# Nanobody design against a bacterial J domain-containing protein

Target, a bacterial J domain-containing protein: MASAPIDPLEINALARIMDELDYYQLLNLVPGASTAEVRKAFHASSRDFHPDANRELESPLREQCGRISKRITEAYCVLRDARRRKAYDTKLADSNSLRIQLAEARNSHDEQRRTERSGATAQGRQFHGKAESDLKAGNLAGAIQNIQMALTFEGGNTGFKAMLEELRERQKAES

Starting nanobody (numbered sequentially along the chain): EVQLVESGGGLVQAGGSLRLSCVASGITSSLFNLAWYRQPPGNERDWVATIGVNLEIYADSVKGRFTVSRDNAKNTLYLQMNSLEPEDTATYYCWDRFNNIWGQGTLVTVSS

Computed backbone of the complex, before any changes:
């Protein structure tokens, strides 16, 4: 019996992430896999996405199978050749280092946004929270006083400064 | 020859947890291409999760609740199922795509 047809849900899940996968992940191989292991993995994966195994699928899913099959073939062509694999492995190692650095930069950015939005100190967060409660209650003057207090603890907080300016303009317009 | 034996199924109340095991015997290289499927009563088998060497993917219906893992020393694939719902009631199978071998299944019943 030929390979069992792959579930449409798995096809879609793989298609959503396949551009982020390296060639070893695409073939389900450990880096350092032998040429024989690469060939065996390629044949198994190729049968899963082969048009004959998936001809009962509707067109969008068949197109995704084609995309996946193309990526699997690309992985095989690189990993089966010693020179191409060596070049790929070097590039992959550099790319993994870059992904780690980007993740660290994103975490720092997210922390900065949280600090700007609600405060970096316990006191800044407390008075910002009070200002927001005052706004929900319609107490514009109270909100201004509380955000001014937050700024005494965090004088450089650009989010608090922006909020204060907005509230003062609103107060002026209401007068 | 690879043989797969599932275990750990049973009756559990909604919101509960179970851990399923799939013990593989035979050639260990087959553990690279294992997946969990389930067959609800009266329905076809549905994909649940796939585990590769450095890749885990899940069906949307179980993402965040189920975790697949592997213990290579024991040749065992696990499926940790948390926050179980009645819709998770099914016979659960492990599948070796590489060798096209299925286990016999283990029944999970989630009571409302």
């Amino acid at each position: 019996m030929a390979s069992a047809p792959i579930d449409p849900l798995e096809i879609n899940a793989l298609a959503r992430i396949m551009d982020e996968l390296d060639y070893y992940q695409l073939l389900n191989l450990v880096p350092g896999a032998s040429t024989a292991e690469v060939r065996k993995a390629f044949h198994a994966s190729s049968r899963d996405f082969h048009p004959d195994a998936n001809r009962e699928l509707e067109s969008p899913l068949r197109e995704q199978c084609g995309r996946i099959s193309k990526r699997i073939t690309e992985a095989y062509c690189v990993l089966r050749d010693a020179r191409r694999r060596k070049a790929y492995d070097t590039k992959l190692a550099d790319s993994n280092s870059l992904r780690i650095q980007l993740a660290e930069a994103r975490n720092s950015h997210d922390e900065q946004r949280r600090t700007e939005r609600s405060g970096a100190t316990a006191q800044g967060r407390q008075f910002h929270g009070k200002a927001e409660s005052d706004l929900k209650a319609g107490n514009l003057a109270g909100a201004i006083q509380n955000i001014q207090m937050a700024l005494t603890f965090e004088g450089g907080n650009t989010g608090f400064k922006a909020m204060l300016e907005e509230l003062r303009e609103r107060q002026k317009a209401e007068s | 020859e690879v043989q797969l034996v599932e275990s750990g199924g049973g009756l559990v109340q909604a919101g509960g947890s179970l851990r399923l095991s799939c013990v593989a015997s035979g050639i260990t290289s087959s553990l690279f291409n294992l997946a969990w499927y389930r067959q609800p009563p009266g329905n076809e088998r549905d994909w649940v999760a796939t585990i590769g060497v450095n890749l885990e993917i899940y069906a949307d219906s179980v993402k965040g609740r189920f975790t697949v893992s592997r213990d290579n020393a024991k040749n065992t694939l696990y499926l940790q199922m948390n926050s179980l719902e009645p819709e998770d009631t099914a016979t659960y199978y492990c599948w070796d795509r590489f060798n096209n071998i299925w286990g016999q299944g283990t029944l999970v019943t989630v009571s409302s």

The effect of each change was inferred from predicted complexes, so structures and outcomes alike are computed, not measured.

## I57L

With I57L in the binder's CDR2, the modelled interaction stayed about the same. Ile57 had only grazed the target's Glu10 and Ile17, whereas leucine rested against Leu14 and Ile17. Either aliphatic side chain seemed adequate beside this hydrophobic helix face, and the starting design remained the incumbent.

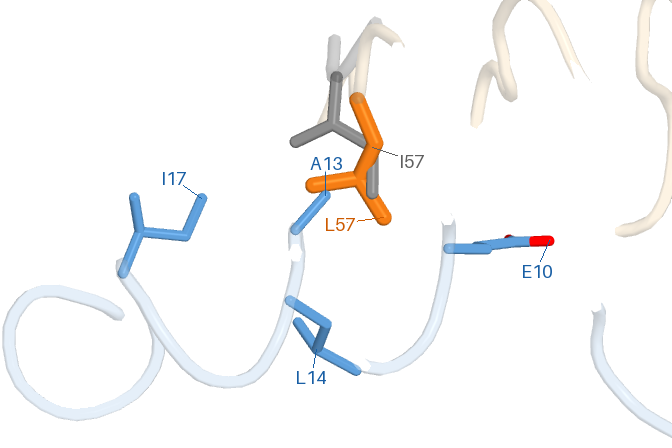
I57L beside target Glu10, Ala13, Leu14 and Ile17, with the old side chain gray, the new one orange and target residues blue. Each close-up shows one of several predicted models, with close polar atoms joined by dashes; the description keeps to bonds found in a majority of the models.

## F32W

F32W, in CDR1, made no real difference to the modelled interaction. Phenylalanine had brushed the target's loop residue Asn28, and tryptophan formed a backbone hydrogen bond with it. The larger ring was tolerated without evident benefit, so Phe32 stayed.

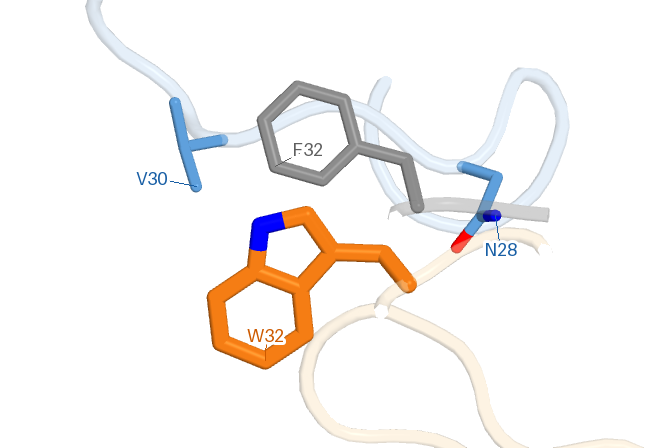
F32W near target Asn28 and Val30.

## N54T and R97H

Pairing N54T in CDR2 with R97H in CDR3 made the modelled interaction much weaker, and the mutant had no reliable docking position. In the incumbent, Asn54 had a backbone hydrogen bond with target Gln25, and Arg97 formed salt bridges with target Glu10 and Asp48. Shorter and mostly uncharged, histidine was probably a poor partner for those acids, though the two changes could not be separated. Both were dropped.

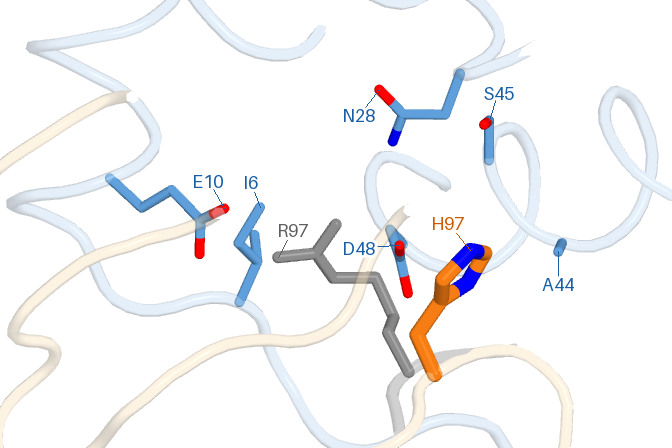
R97H overlaid on the incumbent's pose, with target Ile6, Glu10, Asn28, Ala44, Ser45 and Asp48.

## F32N

The modelled interaction weakened sharply with F32N, which left the binder's placement uncertain. Phe32's marginal contact with target Asn28 did not explain so large an effect. Since tryptophan had been tolerated, a bulky aromatic residue may have been needed to hold CDR1 in shape. Phenylalanine was retained.

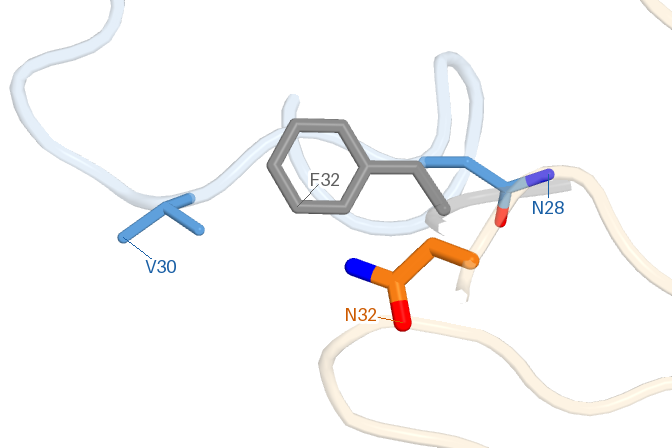
F32N overlaid on the incumbent's pose, near target Asn28 and Val30.

## N33Y and L55F

Together, N33Y in CDR1 and L55F in CDR2 strengthened the modelled interaction. Asn33 had hydrogen-bonded to target Asn28; tyrosine lay against that residue and reached Glu10 with a hydrogen bond. Leu55 had packed against target Leu21, while phenylalanine also covered Ile17 and Gln25.

Nearby, binder Val53 gained a backbone hydrogen bond with target Gln25, and binder Ile57 settled against Ala13 and Leu14. Fuller coverage of the hydrophobic patch and the new polar contacts plausibly both helped, but neither change was tested alone. This mutant became the incumbent.

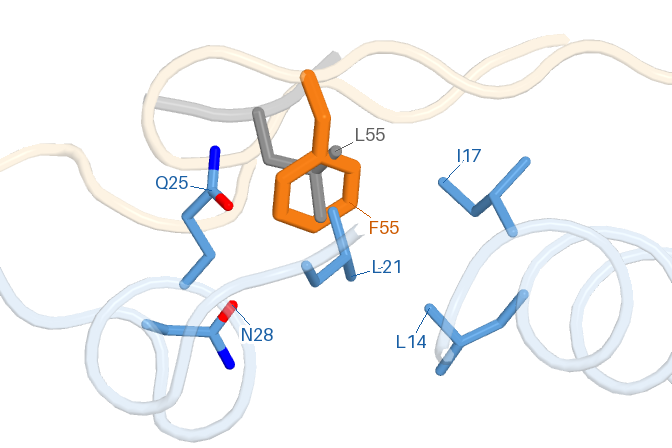
L55F among target Leu14, Ile17, Leu21, Gln25 and Asn28.

## R97Y

R97Y gave a far weaker modelled interaction, with no dependable pose. In the incumbent, Arg97 lay against target Ile6 and paired with Asp48. Tyrosine could offer a packing surface but no positive charge, which suggested that the salt bridge mattered. Arginine stayed.

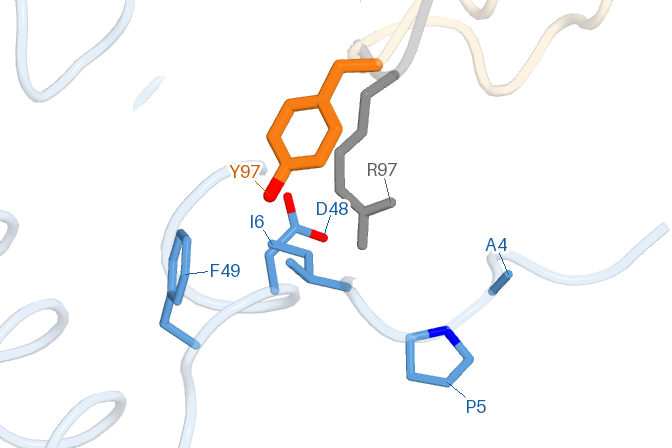
R97Y overlaid on the incumbent's pose, with target Ala4, Pro5, Ile6, Asp48 and Phe49.

## F55M and R97N

When F55M was combined with R97N, the modelled interaction became much weaker and the complex could not be placed with confidence. The mutant gave up both the ring that covered target Ile17, Leu21 and Gln25 and the charge that paired with target Asp48. Losing that charge might have been enough, so methionine's own effect remained unknown. Neither change was kept.

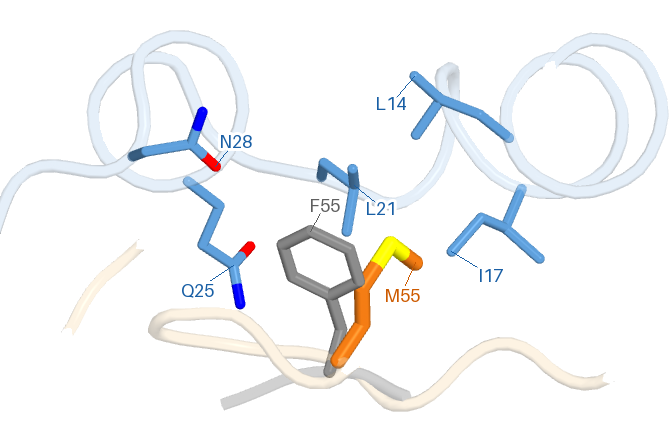
F55M overlaid on the incumbent's pose, with target Leu14, Ile17, Leu21, Gln25 and Asn28.

## N54R

The modelled interaction grew stronger with N54R. By this stage Asn54 made only glancing contact with target Gln25. Arginine packed along Gln25, made a backbone hydrogen bond with it and formed a salt bridge with Asp22, so its length and charge appeared to suit this acidic loop. Binder Asn100 also gained a hydrogen bond to the backbone of target Ala2. The change was carried forward.

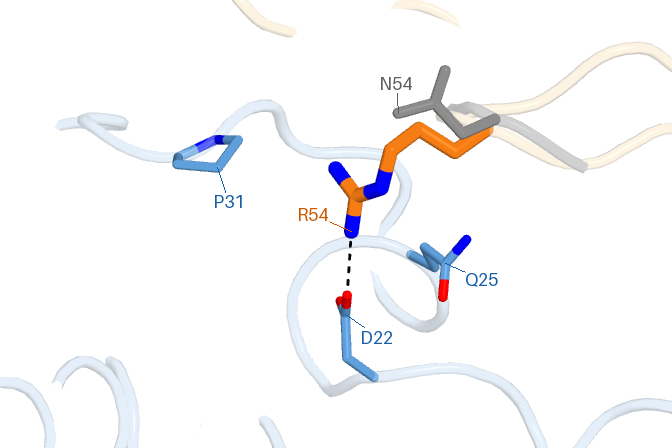
N54R beside target Asp22, Gln25 and Pro31.

## R54L

R54L greatly weakened the modelled interaction. Leucine still packed against target Gln25, but the backbone hydrogen bond and the Asp22 salt bridge were gone. The binder also lost the hydrogen bonds from Tyr33 to Glu10 and from Val53 to Gln25, along with Arg97's packing against Asp48. A new backbone hydrogen bond between binder Arg97 and target Arg47 did not compensate. Hydrophobic contact alone seemed insufficient at position 54, and arginine was kept.

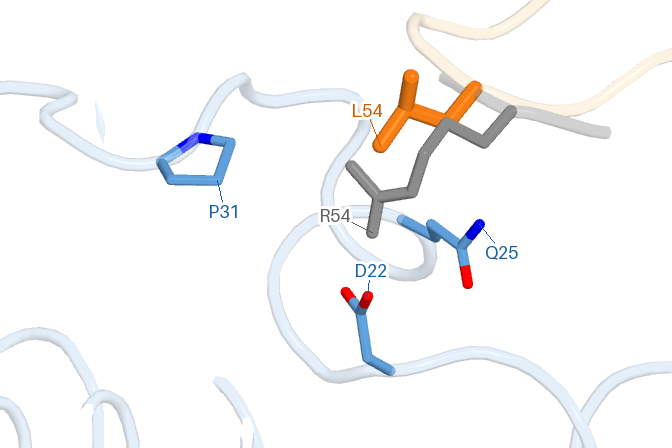
R54L beside target Asp22, Gln25 and Pro31.

## G52R

Introducing G52R in CDR2 made the modelled interaction stronger. Glycine had hardly reached target Asn28, whereas arginine packed against it, and the binder shifted on the target. Binder Phe32 gained a backbone hydrogen bond with Asn28, and binder Tyr33 and Thr50 both packed against Glu10.

In exchange, Phe32 left target Val30, Tyr33 left Asn28, and binder Trp47 lost its backbone hydrogen bond with Asp7. Arg52 formed no salt bridge, so the benefit may have come from filling space and reseating the binder. This mutant took over as the incumbent.

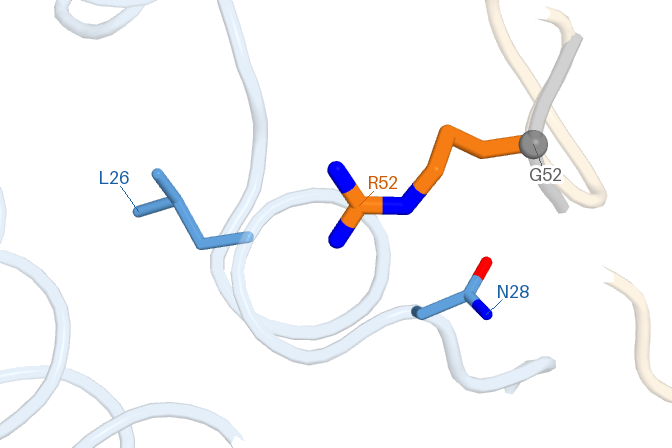
G52R near target Leu26 and Asn28, with the previous binder overlaid on the mutant's pose.

## R97F

A much weaker modelled interaction followed R97F. Arg97 had hydrogen-bonded to the backbone of target Ala4, packed against Ile6 and paired with Asp48. Phenylalanine touched Ser3, Ile6 and Asp48 but could make neither polar interaction, and binder Tyr33 lost its packing against Glu10. Filling this site was apparently no substitute for matching its charge, and the change was discarded.

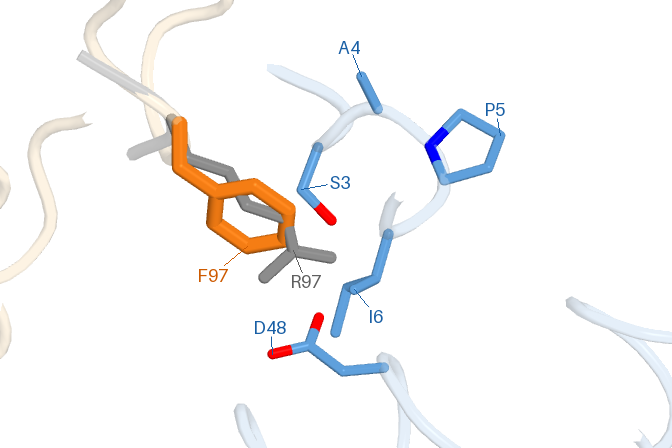
R97F with target Ser3, Ala4, Pro5, Ile6 and Asp48, with the incumbent overlaid on the mutant's pose.

## R97K

R97K left the modelled interaction essentially unchanged. Lysine preserved arginine's contacts with target Ala4, Ile6 and Asp48 and added a hydrogen bond to Ser3, while binder Arg52 gained one to the backbone of Leu26. This supported the idea that position 97 needed a long, positively charged side chain. With no clear advantage for lysine, the incumbent stood.

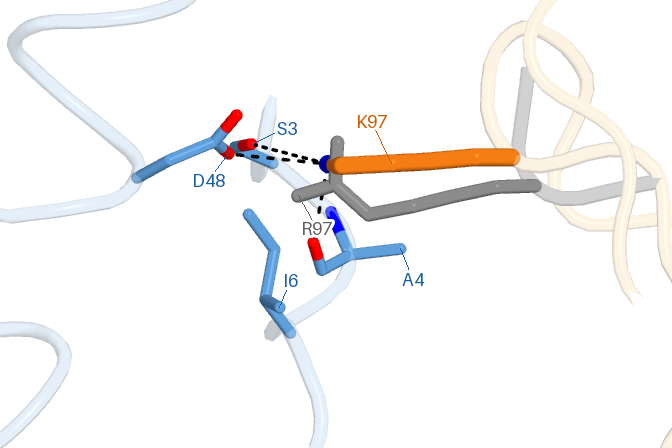
R97K with target Ser3, Ala4, Ile6 and Asp48.

## L34M

With L34M in CDR1, the modelled interaction got weaker. Neither leucine nor methionine made steady contact with the target, yet the neighbouring Tyr33 lost both its hydrogen bond and its packing with target Glu10. Leu34 may have helped position that tyrosine, and it was retained.

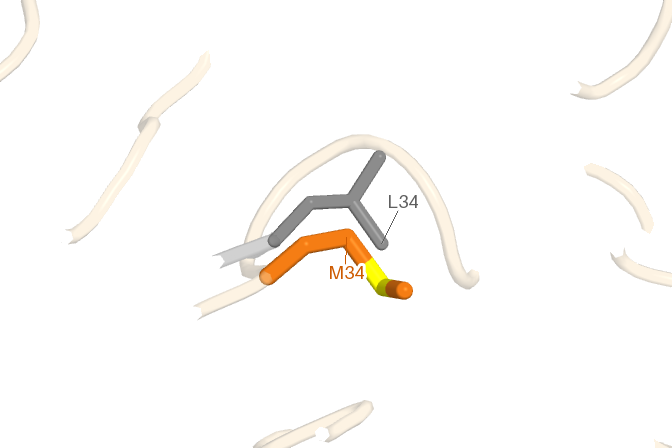
L34M, with no target residue close enough to be drawn.

## R52Y and R97G

The mutant carrying R52Y and R97G had a far weaker modelled interaction and no trustworthy pose. It replaced the arginine that lay against target Asn28 and removed the side chain that engaged Ile6 and Asp48. Given the other uncharged replacements at 97, glycine was a likely cause, but tyrosine's share was unresolved. Both arginines stayed.

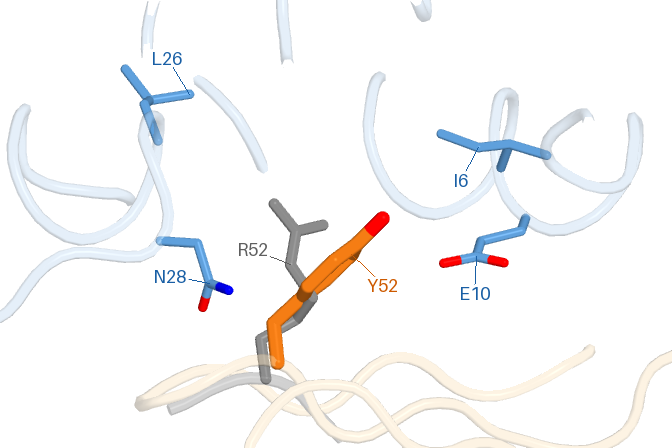
R52Y overlaid on the incumbent's pose, with target Ile6, Glu10, Leu26 and Asn28.

## S30G

S30G, in CDR1, weakened the modelled interaction greatly. Neither residue had a lasting target contact, but the binder shifted and its Tyr33 stopped packing against target Glu10. Direct contacts did not explain the result; glycine's flexibility may have loosened the loop. Serine was kept.

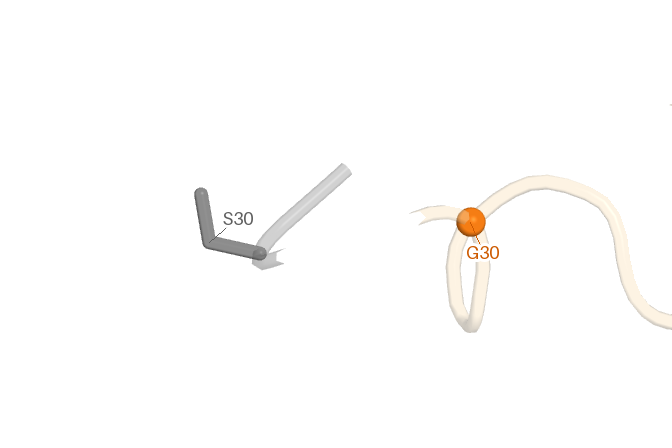
S30G, with the incumbent overlaid on the mutant's pose and no target residue near enough to be drawn.

## R52T and F55Y

Combining R52T with F55Y left the modelled interaction much weaker and the docking position unresolved. Threonine offered less reach than the arginine that had packed against target Asn28. Tyrosine added a hydroxyl to a ring that had sat among target Leu14, Ile17, Leu21 and Gln25, a largely hydrophobic setting. Either change could have been responsible, and neither was adopted.

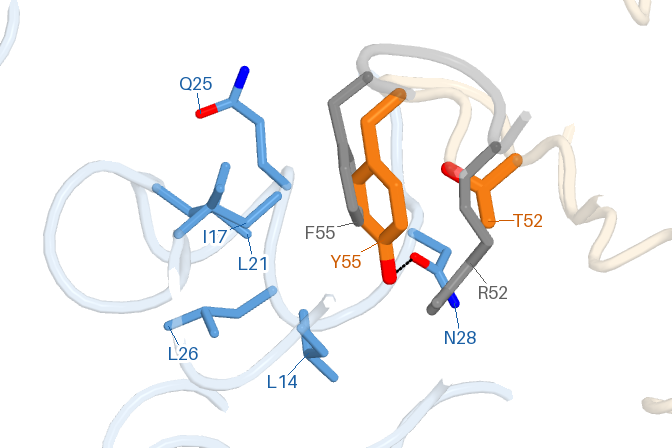
F55Y and R52T with target Leu14, Ile17, Leu21, Gln25, Leu26 and Asn28.

## The final design

The best design carried N33Y, G52R, N54R and L55F. Its modelled interaction was far stronger than that of the starting nanobody, and its interface was predicted with confidence.

Final sequence: EVQLVESGGGLVQAGGSLRLSCVASGITSSLFYLAWYRQPPGNERDWVATIRVRFEIYADSVKGRFTVSRDNAKNTLYLQMNSLEPEDTATYYCWDRFNNIWGQGTLVTVSS

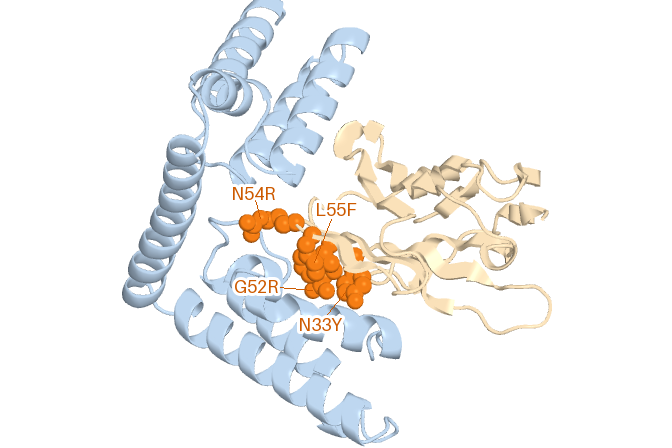
The whole final complex, with the target pale blue, the binder pale orange and side chains that differ from the start as orange spheres.

## What this target wants from a binder

The predictions favored long, positively charged side chains facing two of the target's acids: arginine or lysine at binder position 97 for Asp48, and arginine at 54 for Asp22. Arginine also suited position 52, where it packed against target Asn28.

Hydrophobic binder residues covered the target's helical surface, with Phe55 against Leu14, Ile17, Leu21 and Gln25, and Ile57 against Ala13 and Leu14. Binder Tyr33 and Thr50 hydrogen-bonded to target Glu10. Tyr33 and Phe55 were favored as a pair, without separate evidence for either. Other binder contacts were present but never varied: Trp47 on Asp7, Leu9, Glu10 and Ala13, Val53 on Asn28, Asp60 paired with Arg16, and Trp95 on Ala4.

The predictions argued against uncharged residues at binder position 97, leucine at 54, and asparagine in place of the aromatic ring at 32. They also favored keeping the binder's Ser30 and Leu34, which made no steady target contact but may have supported CDR1 where it met the target.